# Shaping a minibinder against a YdhG-like protein

The target is a YdhG-like domain-containing protein from unclassified Chloroflexota.

Target sequence: MDPIPPEALLAEYPGPMRDIGEWLRGVVRRAIPTAIERVRPGWRLIGYDLPVGRRRTVYFAMIWAEPAHVHLGFEQGVLMDDPGGLLEGRGITKQVRWVNLAPNAMVEEDDLAGLLHEAARVASMSRSERVALAMSREDLGTG

Starting binder: GESGAQILLLFRINLRLFARETPDLAEFTAEEIVKKVVENYFDPGDVKSPEVIEAAKKLANAALDELAGGEKDPDKEILPDSLLELIRAFE

Structure prediction before any mutation:
């Protein structure tokens, strides 16, 4: 068990970034009340797992802060529907996507909740289901 | 387009993905790990800066040292503070 609480991790960053990070923790908790929050030691991020069966969890979201930004990230973000165009990473990374937040960000909580529900849905897929979805999206992206 | 600091932070995240999916990670050199993470997790052409690549090698070496140690030291960060300072130097 990681002894570092998420509050202590966020306290290492400037006040505005700490505040955004604490707000994002609330957004995740409200959108997915069953999410399991855990600091990932050594990767210095706040991770979120979804219980999907007896003694089984899937990792679906993460929060990481920087001196000037905070990110809500998704390891399988390329597979998520993003109707608001909030996800960054296309053209940079093949799978990981994130919302970039700074003090003047104009991002509504409900839009983030939608992305969190999408992240949970994709993370709950089997590997073969994710591969099929990726191939389907690749056909649309190339066609 | 993206700053070196942003690329290094993304590299760190994707290195975690690669490590989780690569049971023989300890058999690779830092150079091989950087190459594989860039090839498998980044779009072509986005990780080109020699300075960013050298910093990415330092991140890969830190991950290898943690994995190859055989035991975790709970008083020691997986990524040393000097590497965090290096990441911050790119913004």
């Amino acid at each position: 068990m990681d002894p570092i609480p998420p509050e202590a991790l966020l306290a290492e960053y400037p006040g505005p970034m700490r505040d955004i990070g604490e707000w994002l923790r609330g957004v995740v908790r409200r959108a997915i009340p069953t999410a399991i929050e855990r600091v990932r030691p050594g990767w210095r991020l706040i991770g979120y797992d979804l219980p999907v069966g007896r003694r089984r969890t899937v990792y679906f979201a993460m929060i990481w802060a920087e001196p000037a930004h905070v990110h809500l990230g998704f390891e399988q973000g390329v597979l998520m529907d993003d109707p608001g165009g909030l996800l960054e990473g296309r053209g940079i990374t093949k799978q990981v996507r994130w919302v970039n937040l700074a003090p003047n960000a104009m991002v509504e909580e409900d839009d983030l909740a939608g992305l969190l529900h999408e992240a949970a849905r994709v993370a709950s897929m089997s590997r073969s289901e994710r591969v099929a979805l990726a191939m389907s999206r690749e056909d649309l992206g190339t066609g | 387009g993206e700053s070196g600091a942003q690329i290094l932070l993304l590299f760190r995240i994707n290195l975690r993905l690669f490590a989780r999916e690569t049971p023989d990670l300890a058999e690779f050199t830092a150079e091989e790990i950087v190459k594989k993470v860039v090839e498998n997790y980044f779009d072509p052409g986005d990780v080109k800066s020699p300075e960013v690549i050298e910093a990415a090698k330092k991140l890969a070496n830190a991950a290898l040292d943690e994995l190859a140690g055989g035991e975790k030291d709970p008083d020691k960060e997986i990524l040393p503070d000097s590497l965090l300072e290096l990441i911050r130097a790119f913004e």

All structures here are computer models, and every effect on binding is predicted from them rather than measured.

## The first helix and the target's Glu75

What happens with R20Y, which replaces an arginine in the binder's first helix that forms a salt bridge with target Glu75? Predicted affinity falls sharply. The variant cannot be placed reliably on the target, so the lost charge pairing is only a possible cause.

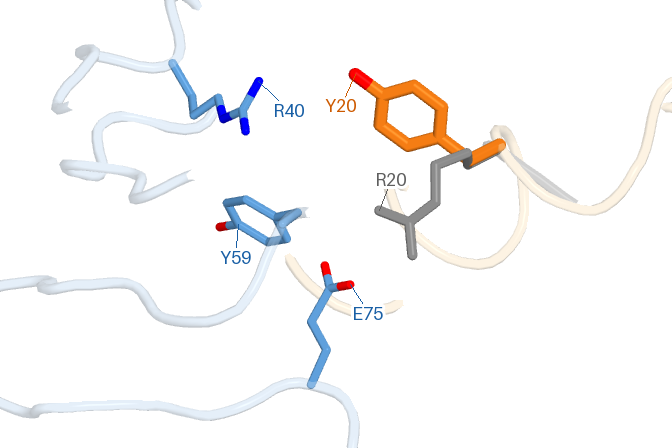
R20Y laid onto the earlier pose, with the old side chain gray, the new one orange, and target Arg40, Tyr59 and Glu75 blue. Dashes in these pictures mark polar contacts in a single prediction; the text follows the consensus of the predictions, so the two can differ.

How about I7V+L17Y+Y41W? Binder Ile7 has no lasting contact, Leu17 rests against target Glu75, and Tyr41 shares a backbone hydrogen bond with target Lys94. The variant comes out far behind in the prediction. Its placement is uncertain; larger rings may crowd the interface, but no single replacement can be blamed.

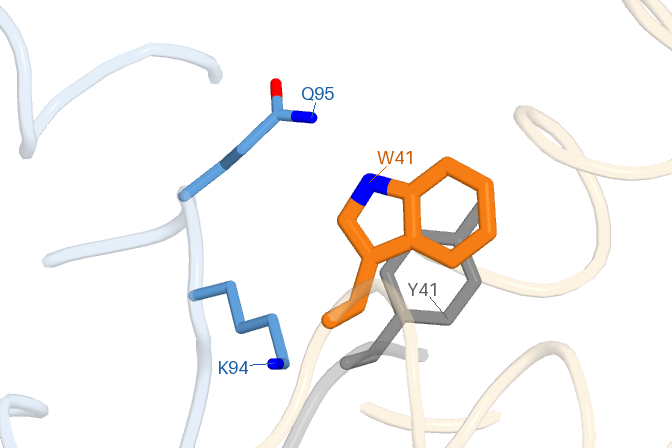
Y41W beside target Lys94 and Gln95.

What if that same leucine changes alone, through L17E? The modelled interaction gets weaker, and the starting design remains the best so far. Again no dependable arrangement emerges, though a negative charge beside target Glu75 would plausibly be repelled.

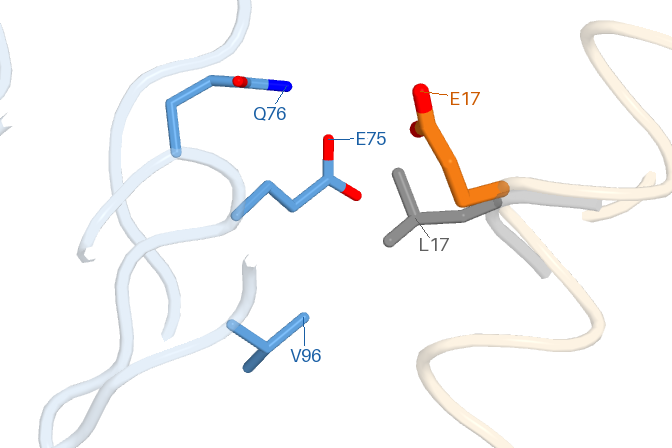
L17E laid onto the earlier pose, near target Glu75, Gln76 and Val96.

And R16H? Binder Arg16 lies against target Trp43 and Tyr59 and pairs with Glu75, while sitting near the target's positive Arg40. Predicted affinity rises greatly, and the replacement is carried forward. His16 nestles against target Arg40, Trp43 and Tyr59, hydrogen bonding to the latter two. A compact, mostly neutral ring probably relieves repulsion, enough to outweigh losing the Glu75 salt bridges from binder positions 16 and 20.

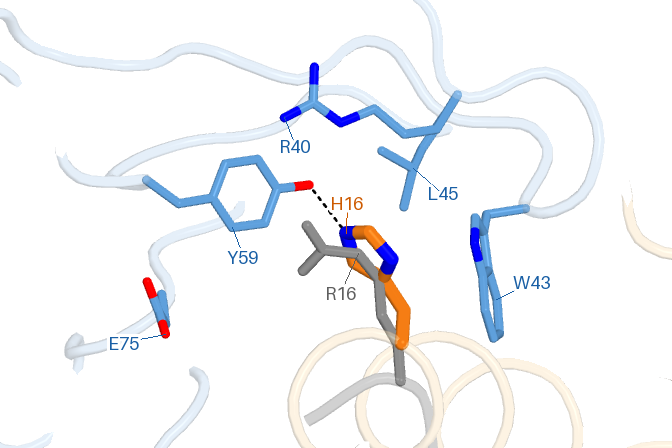
R16H among target Arg40, Trp43, Leu45, Tyr59 and Glu75.

## Around the target's Gly42 and Lys94

What would you expect from Y41D+D46F+P80D? Binder Tyr41 bonds to the backbone of target Lys94, Asp46 grazes target Gly91 and Ile92, and Pro80 has no regular partner. The prediction is about level with the best design so far, which stays. Asp41 preserves the backbone bond and Phe46 meets target Ile92, but some polar contacts disappear elsewhere, so gains and losses may cancel.

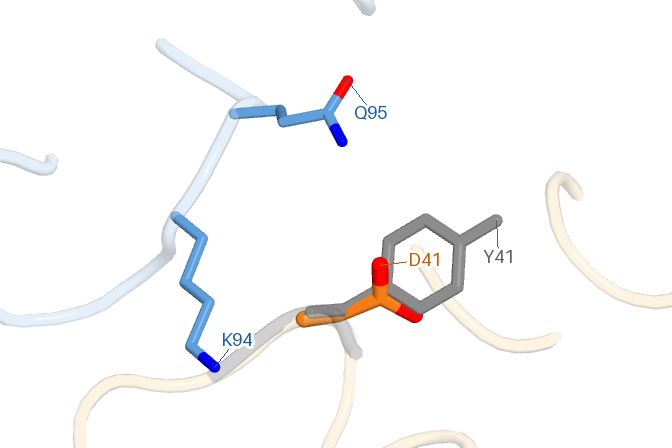
Y41D next to target Lys94 and Gln95.

Binder Glu77, in a loop, only brushes target Pro41 and Gly42, so what does E77M do? The modelled interface improves greatly, making this the best design so far. Met77 forms a backbone hydrogen bond with target Gly42, while its neighbours settle in: Ile78 against target Pro41, and Leu79 against target Gly42 and Trp43. Removing the charge may let the whole loop lie against this largely nonpolar patch.

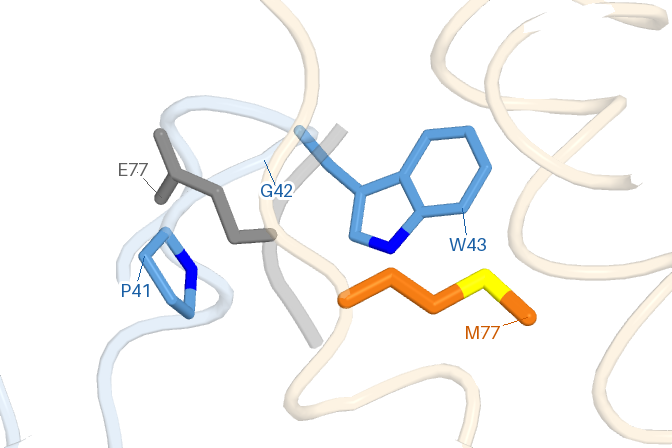
E77M with target Pro41, Gly42 and Trp43.

Where does E21Q+K76G+E91D lead? Binder Glu21 and Glu91 sit near like charges, target Glu75 and Glu66 respectively, and Lys76 skims target Pro41. Predicted affinity is essentially unchanged, and the step is not kept. Both acidic encounters vanish and binder Asp73 pairs with target Arg38, which suggests that these peripheral charges matter little, or that the flexible glycine offsets them.

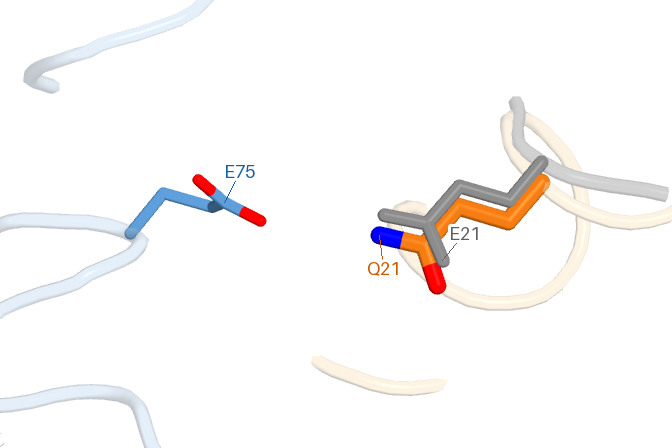
E21Q near target Glu75.

How does H16W+N40Y+L79V fare? Binder His16 contacts target Arg40, Trp43 and Tyr59, Asn40 just reaches target Lys94, and Leu79 covers target Gly42 and Trp43. The modelled interaction gets much weaker. Trp16 additionally reaches target Leu45, but binder Leu17 leaves target Tyr59 and Met77 loses its backbone bond. The bulky indole may displace its neighbours, or the shorter valine may unsettle the loop.

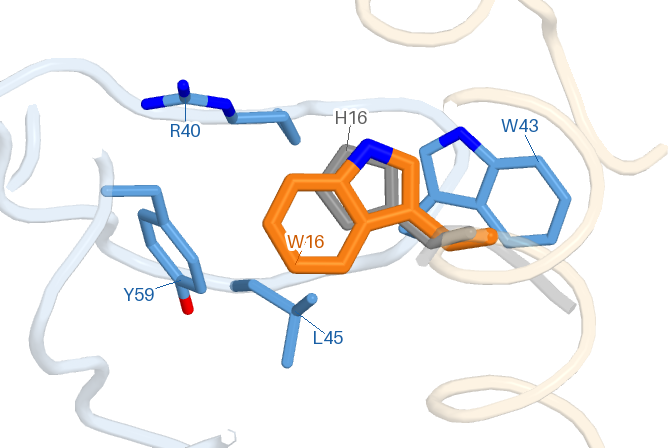
H16W amid target Arg40, Trp43, Leu45 and Tyr59.

## The loops facing the target's Ile92 and Arg40

Does the extra methylene of D43E matter? Binder Asp43 lies along target Gly91 and Ile92, bonding to their backbone through its side chain and to Ile92 through its own backbone. Predicted affinity holds about steady, and aspartate stays. Glu43 retains the packing and the backbone-to-backbone bond, so the side-chain bonds appear dispensable.

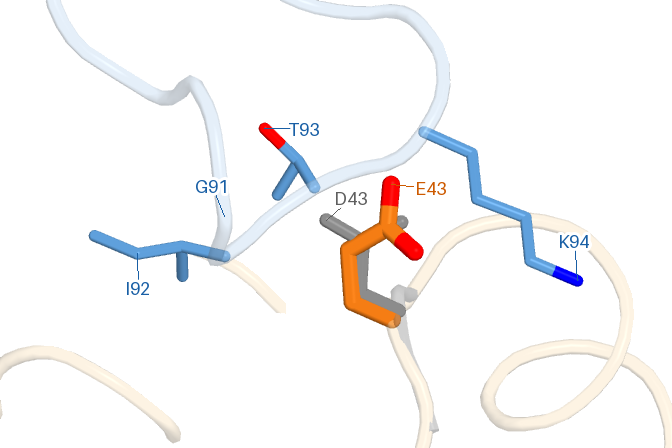
D43E alongside target Gly91, Ile92, Thr93 and Lys94.

What about the same lengthening in D75E, where the binder's aspartate forms a salt bridge with target Arg40, close to target Asp49? This is expected to reduce affinity severely. The glutamate still touches Arg40 and keeps the bridge, so the contacts do not explain the drop.

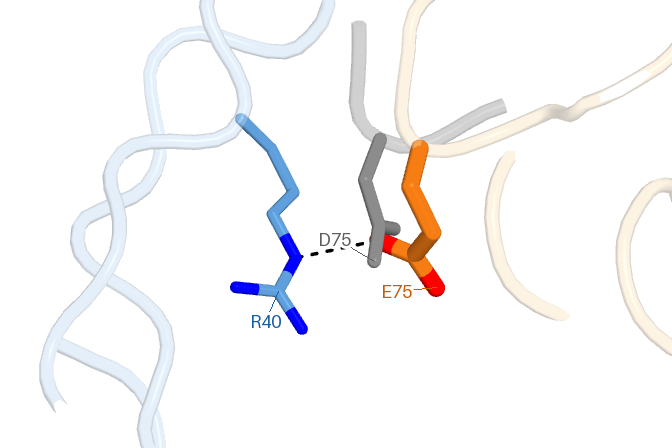
D75E facing target Arg40.

Suppose the loop changes more broadly, with D75W+M77T+I78S: what then? Binder Asp75 pairs with target Arg40, Met77 bonds to target Gly42, and Ile78 leans on target Pro41. The modelled interface deteriorates badly. Thr77 keeps the backbone bond, but Trp75 meets Arg40 without a salt bridge and Ser78 gives up Pro41. Either loss could contribute.

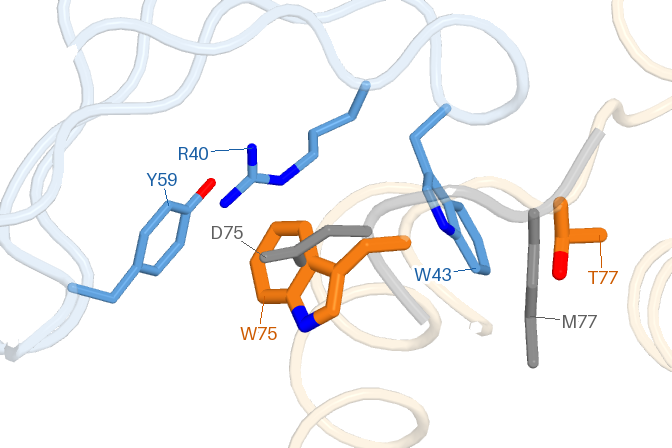
D75W and M77T with target Arg40, Trp43 and Tyr59.

## The target's strands and the Ile92 loop

What follows from I13F+D43I+P74A? Binder Ile13 sits on target Leu45 and Trp64, Asp43 holds target Gly91 and Ile92, and the backbone of Pro74 bonds to target Trp43. Predicted affinity falls. Phe13 adds target Met62 and Val96, Ile43 adds target Thr93 and Lys94, and Ala74 keeps its bond. However, binder Arg12 loses its hydrogen bond to the backbone of target Trp43, perhaps because added bulk shifts the helix.

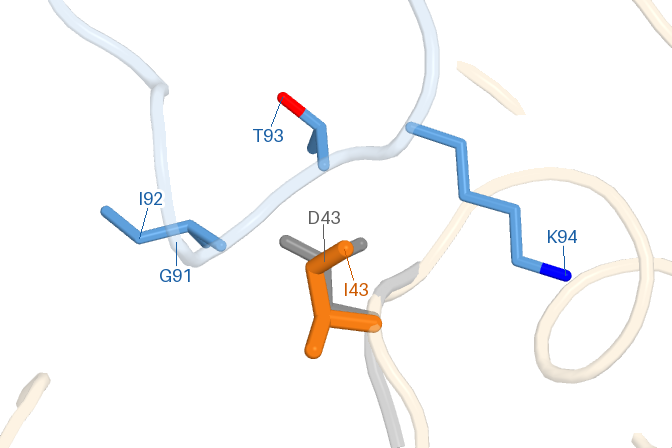
D43I beside target Gly91, Ile92, Thr93 and Lys94.

Which way does L10W+N14V+I78Y go? Binder Leu10 contacts target Thr93 and Trp98, Asn14 lightly meets target Thr93 and Val96, and Ile78 rests on target Pro41. This step comes out behind in the prediction. Trp10 trades Thr93 for target Ile92, Tyr78 moves to target Gly42, and binder Met77 loses its backbone bond. A disturbed loop is a plausible cause, though the replacements are not tested separately.

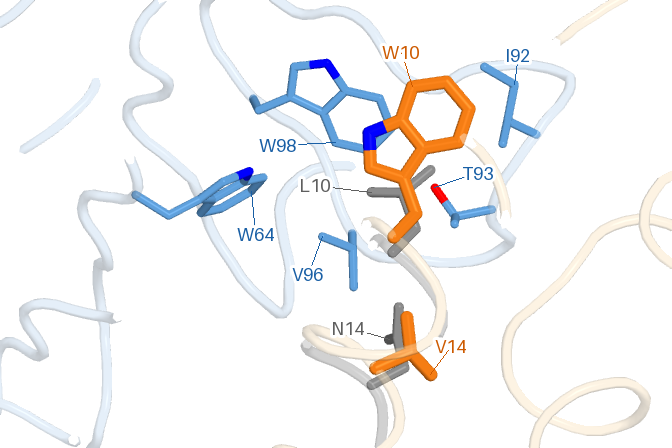
L10W and N14V among target Trp64, Ile92, Thr93, Val96 and Trp98.

What do you make of E2P+L9Y+D43E? Binder Glu2 now has no stable contact, Leu9 touches target Trp64 and Glu66, and Asp43 bonds to target Gly91 and Ile92. The modelled interaction gets stronger, and all three replacements are kept. Pro2 grazes Ile92, Tyr9 lies against Glu66, Glu43 keeps the backbone-to-backbone bond, and His16 gains target Leu45. Since D43E alone was neutral, the benefit probably involves one or both of the others.

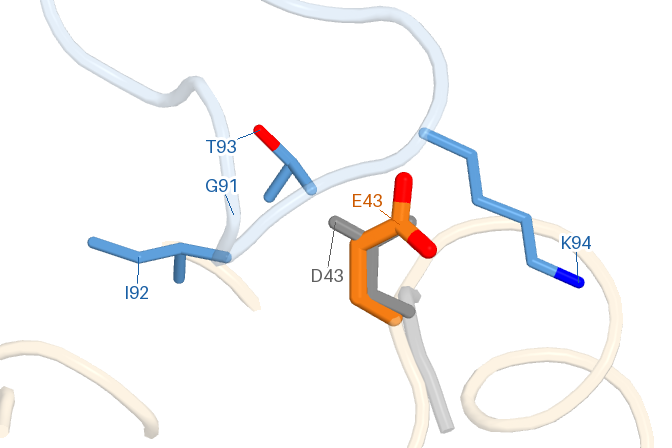
D43E against the target stretch from Gly91 to Lys94.

## The flanks of the target's Trp43 and Thr93

How does L15F+Y41Q+F42E compare? Binder Leu15 adjoins target Trp43, Tyr41 bonds to the backbone of target Lys94, and Phe42 covers target Thr93. Predicted affinity falls steeply. Phe15 and Gln41 preserve their predecessors' contacts, whereas Glu42 makes only glancing contact with target Ile92, Thr93 and Lys94. Exchanging aromatic packing for a charge is the likeliest cost, although this step does not isolate it.

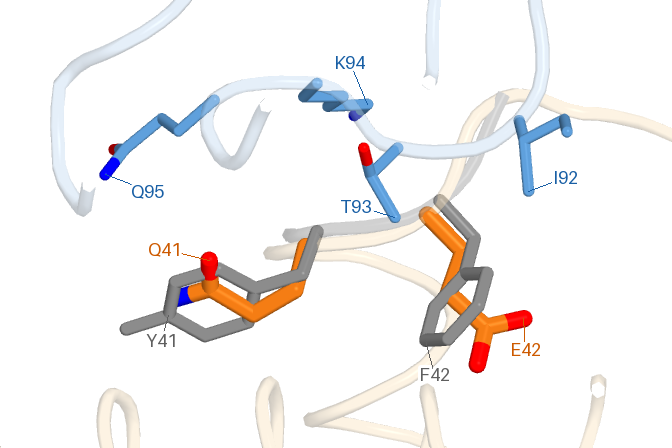
Y41Q and F42E near target Ile92, Thr93, Lys94 and Gln95.

And E39V+A63L+L79N? The backbone of binder Glu39 bonds to target Lys94, Ala63 scarcely reaches target Trp43, and Leu79 lies over target Gly42 and Trp43. The modelled interface deteriorates. Val39 keeps the bond and Leu63 presses against Trp43, but Asn79 loses steady contact and Met77 its backbone bond. A small polar residue at position 79 may anchor the loop poorly.

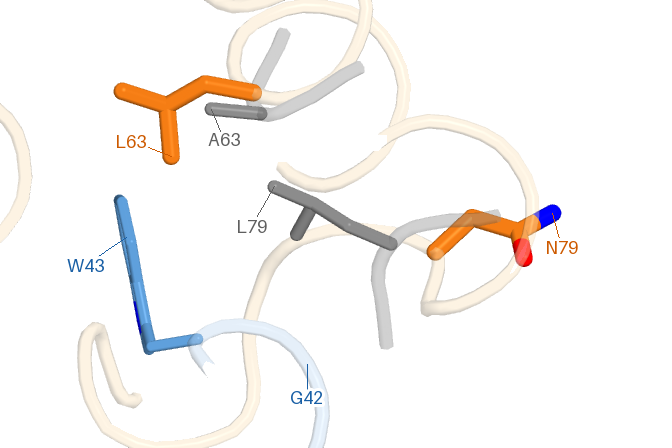
L79N and A63L around target Gly42 and Trp43.

What comes of D46V+L79F+L84E? Binder Asp46 skims target Gly91 and Ile92, Leu79 covers target Gly42 and Trp43, and Leu84, in the fourth helix, touches target Arg44. The combination is expected to enhance affinity and is kept. Val46 settles against Ile92, Phe79 maintains the leucine's contacts, and Glu84 adds a salt bridge to Arg44, although binder Arg88 now sits near that positive charge. Each new side chain seems suited to its partner, but their shares are unknown.

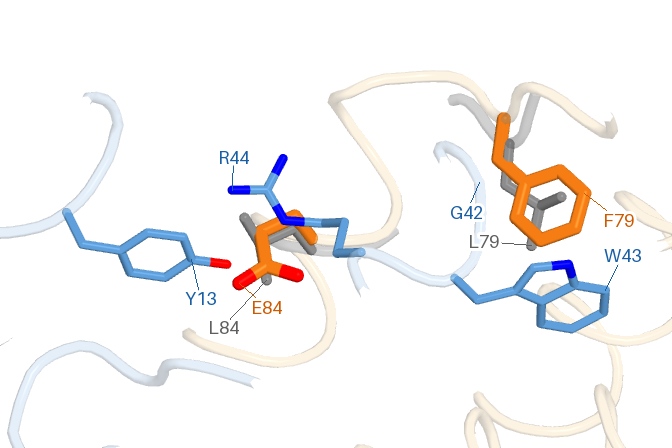
L79F and L84E with target Tyr13, Gly42, Trp43 and Arg44.

## The whole interface

The best design overall carries E2P+L9Y+R16H+D43E+D46V+E77M+L79F+L84E. It comes out far ahead of the start in the prediction, with a confidently modelled interface.

Its sequence: GPSGAQILYLFRINLHLFARETPDLAEFTAEEIVKKVVENYFEPGVVKSPEVIEAAKKLANAALDELAGGEKDPDKMIFPDSLEELIRAFE

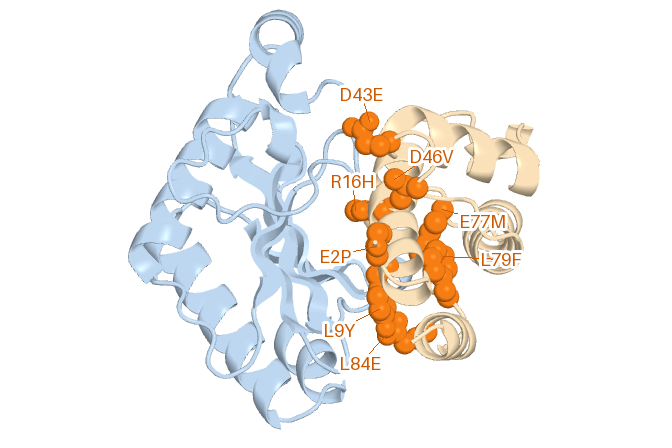
The final complex, with the target pale blue, the binder pale orange, and side chains that differ from the start as orange spheres.

What, then, does this target want? Along the binder's first helix, the predictions favor moderately sized nonpolar residues: Leu10 and Ile13 over target Trp64, Leu15 against target Trp43, and Leu17 beside target Tyr59. Binder Arg12 bonds to the backbone of Trp43. At position 16, next to target Arg40, compact histidine is strongly preferred to arginine.

In the binder's loops, they favor aspartate specifically at 75 to pair with target Arg40, and hydrophobic Met77, Ile78 and Phe79 along target Pro41 to Trp43. Against the target's Gly91 to Lys94 loop, backbone hydrogen bonds from binder positions 39, 41 and 43 survive side-chain changes, while Phe42 and Val46 supply packing. Elsewhere, binder Glu84 complements target Arg44.

The predictions argue against glutamate at binder positions 17 or 75 and, at least in the starting design, tyrosine at 20. Less certainly, because they came in combinations, they disfavor larger aromatic residues at 10, 13 and 16, a charge at 42, and small polar residues at 78 or 79.